Side-chain substitutions in a nanobody against an HTH MerR-type domain

The target was an HTH MerR-type domain-containing protein from Actinomycetes, possibly just one domain of it: MTVDGTMHIGELAERTGLSLRSLRHWDELGLVHASGRTEGGFRLYSEADEQRVRLIMSMKPFGFTLEELAELADAIEAAPADPLSALPDERATWFRDEMQRRRDKLARQLEDADELLERIRPS

The starting binder was a nanobody, numbered here sequentially along its chain: QVQLVESGGGSVQPGESLRLSCQASGRAFRFMVFAWYRQAPGKQRELVARITITGRTTYGDSAWGRFTISRDNTRNTVYLQMTSLNVEDTAVYYCNGERYGLDPDEDSEEYWGRGTQVTVSS

Predicted structure:
């Protein structure tokens, strides 16, 4: 991290584990915005930008579309204490229910993996 | 699934102006790149104007200086403002949209409207 709490895209990639190619893609999409630029025009990212990248990465296993990821990430940033309050009631209900459904699906997949691991254990 | 619906076409005289609209259904608009293409009878479809997700524009040779593409993310609508129209602008104008995802290695999804006729004649 730089002295003023900003970093170049390479450090952001290293810190988050996201590839440079994906970070550039997300920046071009407007999903993540550089907070500033150097005098030479290179993008600078803040700690808030790093947290947004980490948040989006944590959502990827749930299989949301790009638009849904952005909608939820924006809501979390707008109202950290009660993110679903930043959404219209219909959208808040949909996200609550859908997150629960997708969480339950991931839990079943973990259970299946545990059963497979036990099955291949030497007897 | 995205549907694109053009409107605003019609018949005008040379020198007049016309504004085309393209409305996208659903919630995908924010992360789409849009373009207007046109096809005159007996000609290949050609790019008129393109606008990126962040609002950067490029123009085909025939449109440069006379046409303006813009987008309104709150109305999920893309516009083509056409000025100084001439007979050679007569064509069917098509809205094109490319929907992007998180993975830079995956192809975008492409969508086309049905087109709207623009006729320039005296």
């Amino acid at each position: 991290m730089t002295v003023d709490g900003t970093m170049h895209i390479g450090e952001l990639a290293e810190r988050t584990g996201l590839s440079l190619r994906s970070l550039r893609h997300w920046d071009e999409l407007g999903l993540v915005h550089a907070s500033g630029r150097t005098e030479g025009g290179f993008r600078l990212y803040s700690e808030a930008d790093e947290q947004r990248v980490r948040l989006i990465m944590s959502m990827k296993p749930f299989g949301f579309t790009l638009e849904e990821l952005a909608e939820l990430a924006d809501a979390i940033e707008a109202a950290p204490a009660d993110p679903l309050s930043a959404l219209p009631d219909e959208r808040a209900t949909w996200f609550r229910d859908e997150m629960q459904r997708r969480r339950d699906k991931l839990a079943r997949q973990l259970e299946d993996a545990d059963e497979l691991l036990e099955r291949i254990r030497p007897s | 699934q995205v549907q694109l619906v053009e409107s605003g076409g019609g018949s005008v005289q040379p020198g007049e102006s016309l504004r085309l609209s393209c409305q996208a259904s659903g919630r995908a608009f924010r992360f789409m790149v849009f373009a207007w293409y046109r096809q005159a009878p007996g000609k290949q479809r050609e790019l008129v104007a393109r606008i990126t997700i962040t609002g950067r524009t490029t123009y085909g040779d025939s449109a440069w200086g006379r046409f303006t593409i813009s987008r309104d993310n709150t109305r999920n609508t893309v516009y083509l403002q056409m000025t100084s129209l001439n007979v050679e602008d007569t064509a069917v104008y098509y809205c094109n949209g490319e929907r992007y995802g998180l993975d830079p290695d995956e192809d975008s999804e492409e969508y086309w409207g049905r087109g709207t006729q623009v006729t320039v004649s005296s």

All the structures and effects that follow are a model's predictions, plausible but unverified by measurement.

Upon the substitution Ala28Leu, in the binder's CDR1, the complex was predicted to form less readily. Alanine had only grazed the target's Glu67, whereas leucine rested against it. A greasy side chain may be a poor neighbour for a carboxylate, so closer contact need not help. The starting design remained the parent, the best design so far.

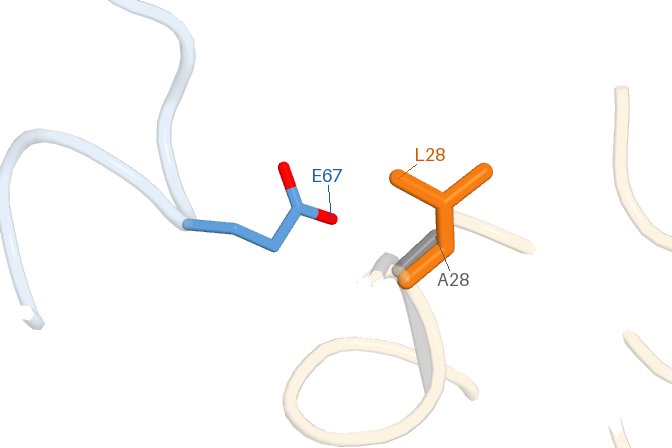
Ala28Leu beside the target's Glu67, with the old side chain in gray, the new one in orange and target residues in blue. Only one of the repeated predictions is pictured each time, with dashes for its possible hydrogen bonds; the description keeps to bonds found in a majority of the models.

For Thr54Lys, in CDR2, the computed consequence for complex formation was a gain. Threonine had scarcely reached the target's Glu28 and Gly30. Lysine lay against Glu28 and made both a salt bridge and a backbone hydrogen bond with the target's Asp27. Its long, positively charged side chain seemed to suit this acidic stretch of helix, despite the target's Arg43 nearby. This candidate became the parent.

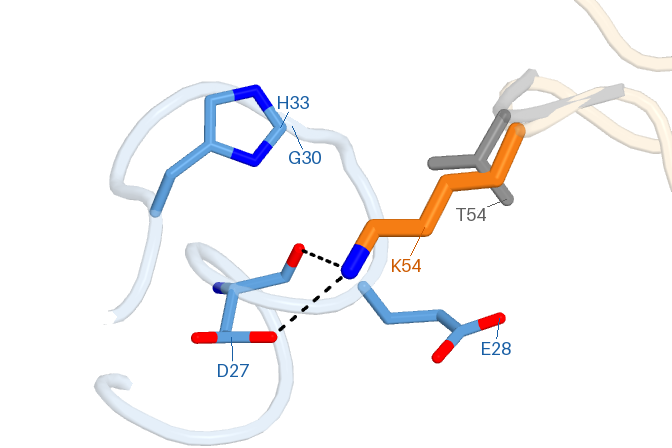
Thr54Lys with the target's Asp27, Glu28, Gly30 and His33.

In the Thr52Ser variant, also in CDR2, the modelled interaction with the target was preserved. Neither side chain made a lasting contact with the target, so the missing methyl group presumably had little to contribute. The parent was kept.

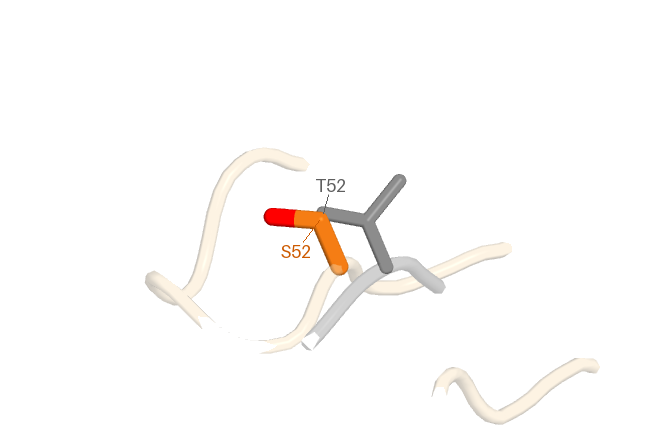
Thr52Ser, with no target residue near enough to be drawn.

Two substitutions were then made together in CDR3, Asp107Ser and Glu110Asn, and the predicted outcome for binding was an improvement. Neither position steadily touched the target before or after, so contacts did not explain it. Shedding two negative charges may have eased the approach to a surface rich in acids, but neither substitution was tested alone. Both were carried forward in the new parent.

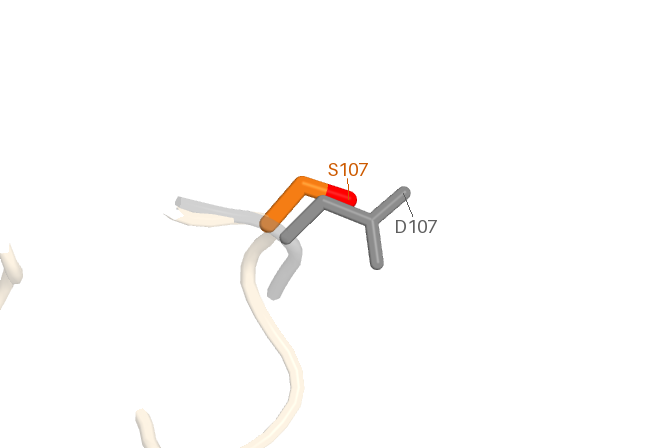
Asp107Ser, with no target residue within drawing range.

With Lys54Trp in CDR2 and Pro104Gln in CDR3, the complex was expected to form far less readily. In the parent, Lys54 had paired with the target's Asp27, and Pro104 had nestled against the target's Arg21, Ser22 and His25. The candidate could not be placed reliably on the target, so its new contacts were unknown. Losing the charge, losing the rigid ring, or both could have been responsible. Neither substitution was retained.

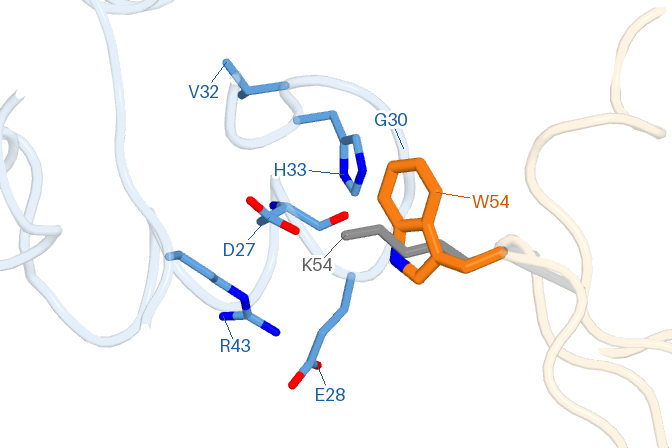
Lys54Trp among the target's Asp27, Glu28, Gly30, Val32, His33 and Arg43.

Ala28Glu, back in CDR1, brought a predicted loss in complex formation. Alanine had sat against the target's Glu67 in this parent, while glutamate only brushed Glu67 and the target's Thr65. The binder's Leu102 gained contact with the target's Leu66, and its Arg30 moved clear of the target's like-charged Arg52, but its Arg99 lost a salt bridge to Glu67. Putting one acid beside another probably disturbed that pairing. Alanine stayed.

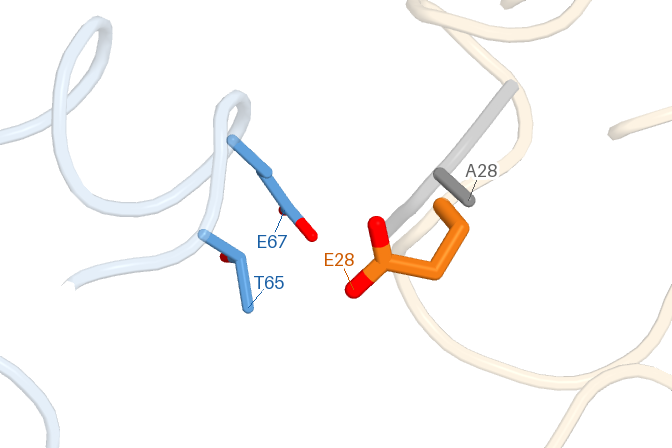
Ala28Glu near the target's Thr65 and Glu67.

In the Arg56Tyr variant, in CDR2, the interaction was predicted to hold at about the same strength. Arginine had formed a salt bridge with the target's Glu28, and tyrosine found no steady partner. The bridge was apparently worth little, as is common for ion pairs exposed to water. The parent was unchanged.

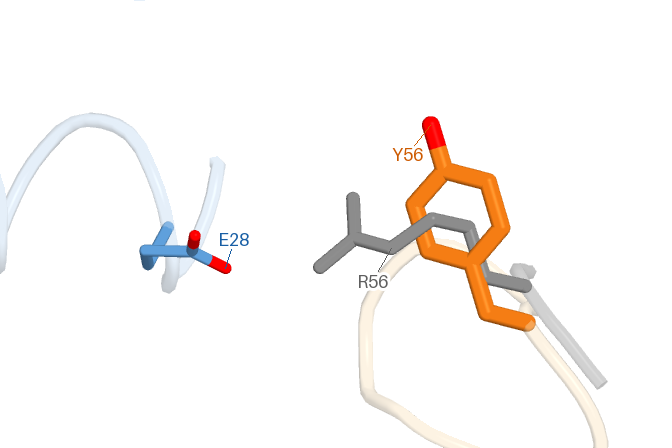
Arg56Tyr and the target's Glu28.

The next substitution was Arg30Tyr, in CDR1, and the computed outcome for binding was a decline. Arginine had bridged to the target's Asp74, although it also lay near the target's Arg52. Tyrosine merely skimmed the target's Leu29 and Gly30, while the binder's Arg27 came to rest on the target's Glu67. The attraction to Asp74 had likely outweighed the repulsion from Arg52. Arginine was kept.

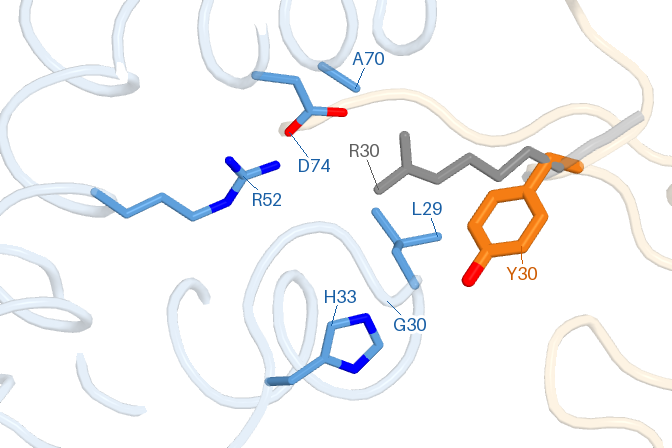
Arg30Tyr with the target's Leu29, Gly30, His33, Arg52, Ala70 and Asp74.

Upon Tyr100Asn, in CDR3, the modelled complex formed less readily. Asparagine still touched the target's Leu29, as tyrosine had, but the binder's Phe31 lost its own contact with that leucine, and its Arg27 again settled on the target's Glu67. The broad aromatic ring may have held together a hydrophobic cluster around Leu29 that a small amide could not. The candidate was set aside.

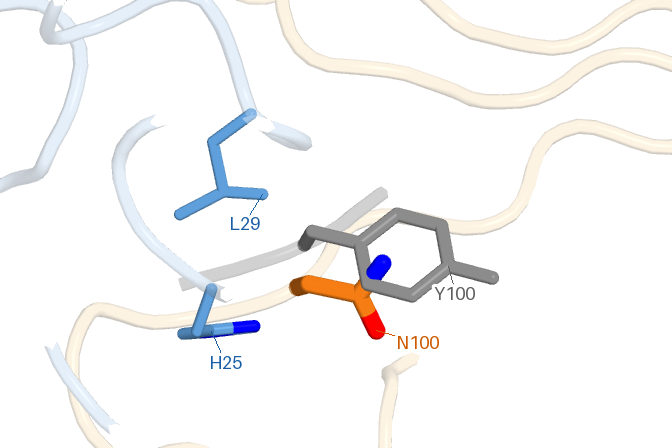
Tyr100Asn beside the target's His25 and Leu29.

For Arg56Ala, in CDR2, the prediction was essentially no difference in complex formation. The salt bridge to the target's Glu28 disappeared again, with nothing in its place. That a small side chain did as well as a large aromatic one reinforced the impression of a dispensable bridge. The parent stood.

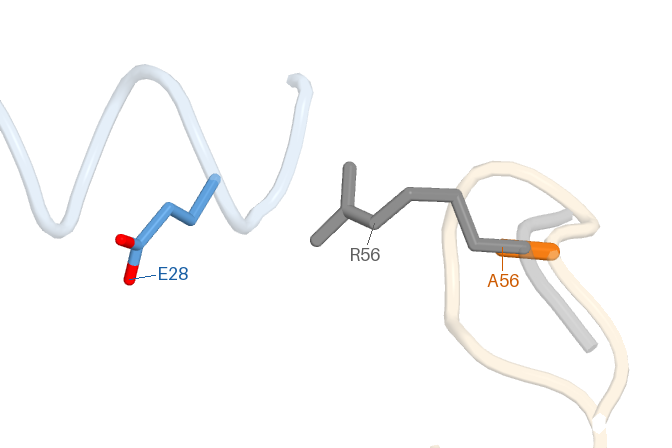
Arg56Ala and the target's Glu28.

In the Gly101Phe variant, in CDR3, the predicted interaction was strengthened. The backbone hydrogen bond to the target's His25 survived, and the neighbouring Leu102 of the binder gained contact with the target's Leu66. The ring made no steady contact of its own, so its effect may have been indirect, perhaps steadying a loop that glycine had left flexible. This candidate became the parent.

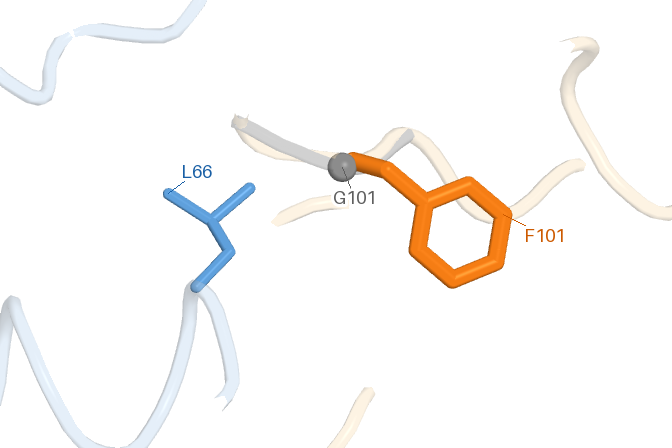
Gly101Phe and the target's Leu66.

Another substitution was made in CDR3, Arg99Val, and the expected outcome for binding was a steep decline. Arginine had formed a salt bridge with the target's Glu67, whereas the short, uncharged valine held on to nothing. The binder's Arg27 moved against Glu67 but evidently could not compensate. Unlike the bridge from position 56, this one appeared central, and Arg99 stayed.

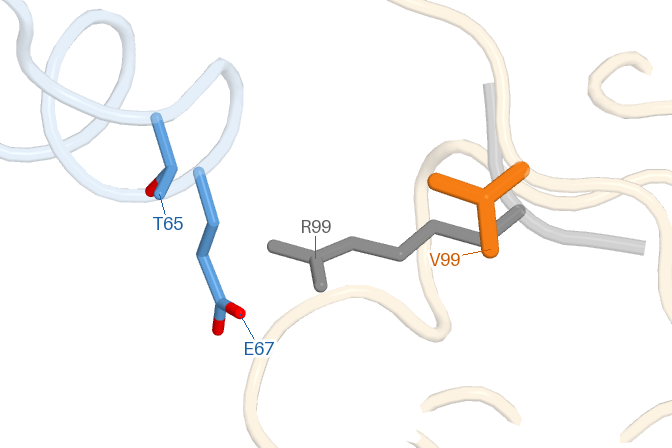
Arg99Val near the target's Thr65 and Glu67.

Upon Arg30Tyr together with Phe31Ile, both in CDR1, the complex was predicted to form much less readily. In the parent, Arg30 had paired with the target's Asp74, and Phe31 had fitted against the target's Leu29, Leu66, Glu67 and Ala70. No trustworthy arrangement emerged for the candidate. Arg30Tyr alone had cost less, though in an earlier parent, which suggested that isoleucine added to the damage by filling the ring's space poorly. Both were discarded.

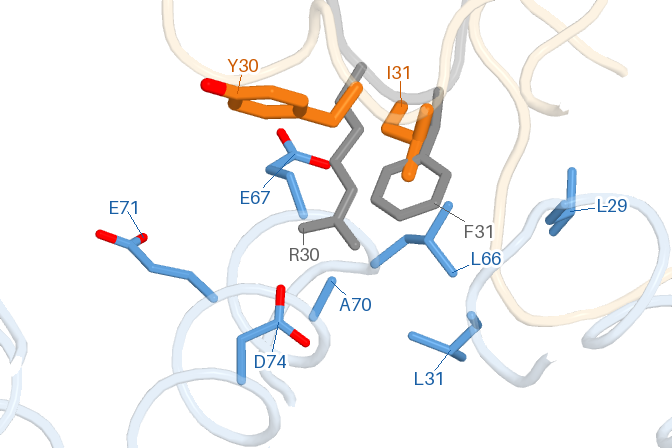
Arg30Tyr and Phe31Ile with the target's Leu29, Leu31, Leu66, Glu67, Ala70, Glu71 and Asp74.

Ala28Met in CDR1, combined with Phe101Val in CDR3, gave a computed loss in complex formation. Methionine, like alanine, hardly touched the target's Glu67. Valine kept the backbone hydrogen bond to the target's His25, but the binder's Leu102 slipped off the target's Leu66. Larger residues had already fared poorly at position 28, and valine may have supported the loop less well, so either could have contributed. The parent was retained.

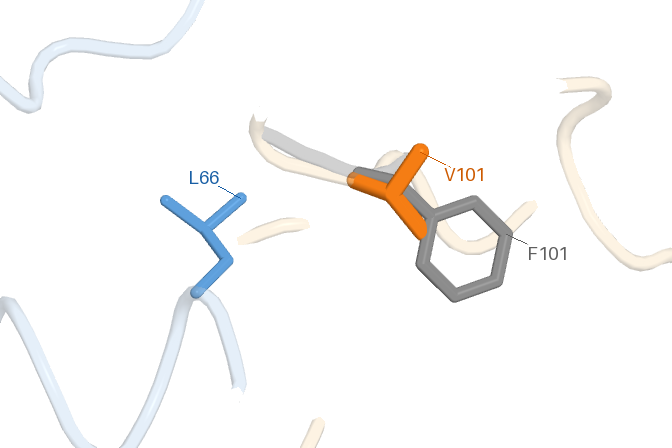
Phe101Val and the target's Leu66.

In the Pro104Asn variant, in CDR3, the modelled interaction was greatly weakened. Proline had lain against the target's Arg21, Ser22 and His25, and with asparagine the binder could no longer be positioned with confidence. Here the loss of proline alone was enough, suggesting that its ring both shaped the loop and fitted the helix surface. It could also have accounted for the earlier result with Pro104Gln. Proline stayed.

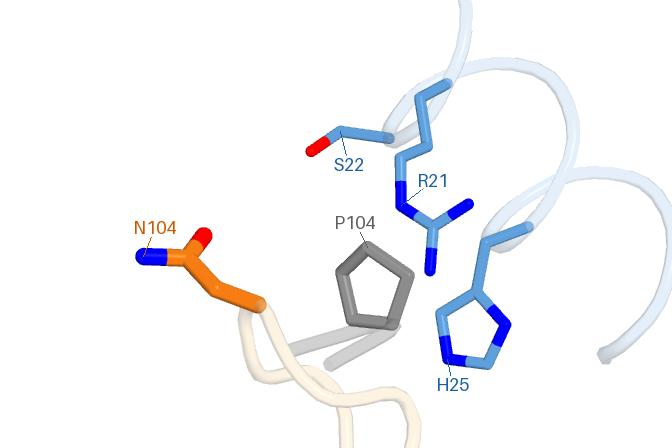
Pro104Asn, laid onto the parent's pose, with the target's Arg21, Ser22 and His25.

The binder was then given Arg56Gly, in CDR2, and the predicted outcome for binding was no appreciable change. In this parent arginine already lacked a steady target contact, and glycine made none either, consistent with a tolerant position. The parent was kept.

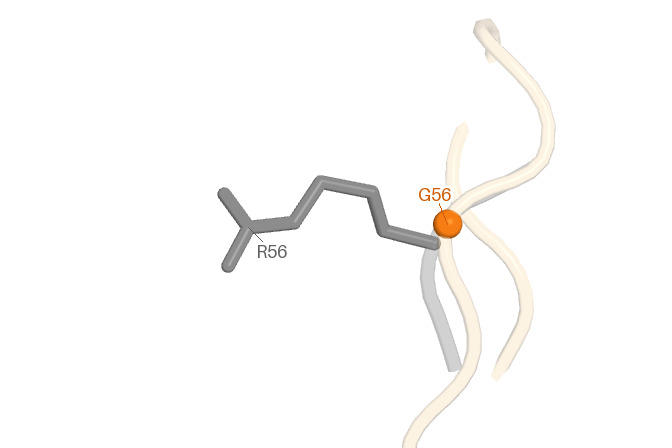
Arg56Gly, with no target residue close enough to appear.

The best design overall carried Thr54Lys, Gly101Phe, Asp107Ser and Glu110Asn, and was predicted to bind far better than the start, with a confidently modelled interface: QVQLVESGGGSVQPGESLRLSCQASGRAFRFMVFAWYRQAPGKQRELVARITIKGRTTYGDSAWGRFTISRDNTRNTVYLQMTSLNVEDTAVYYCNGERYFLDPDESSENYWGRGTQVTVSS

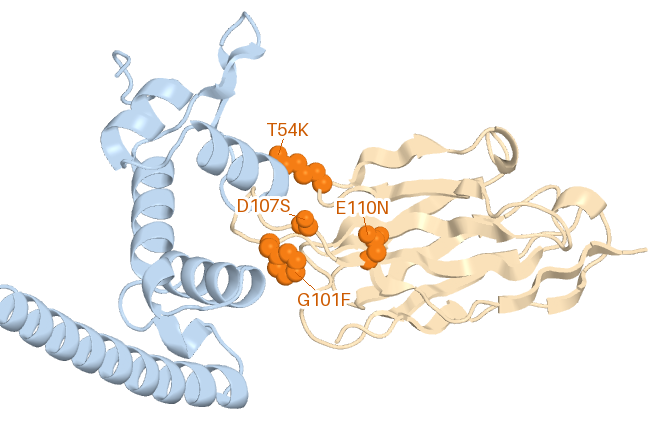
The whole final complex, with the target in pale blue, the binder in pale orange and the side chains that differ from the start as orange spheres.

Taken together, the predictions favored a binder with a hydrophobic core and well-placed positive charges. The core called for aromatic rings at binder positions 31 and 100 around the target's Leu29, phenylalanine at 101, and proline at 104 against the target's Arg21, Ser22 and His25. The favored charges were Arg99 facing the target's Glu67, Lys54 facing its Asp27, and Arg30 facing its Asp74. Other binder residues contributed contacts but were never varied: Leu102 against the target's Trp26, Lys60, Leu66 and Leu69, Ile53 against Leu29, and Asp105 and Arg27 in salt bridges with Arg21 and Glu90, respectively.

The predictions also favored neutral residues at binder positions 107 and 110, taken as a pair, while 52 and 56 tolerated what was tried. They argued against enlarging Ala28 or making it acidic, shrinking the core aromatics, giving up the charge at 30 or 99, and above all replacing Pro104 with a flexible polar residue.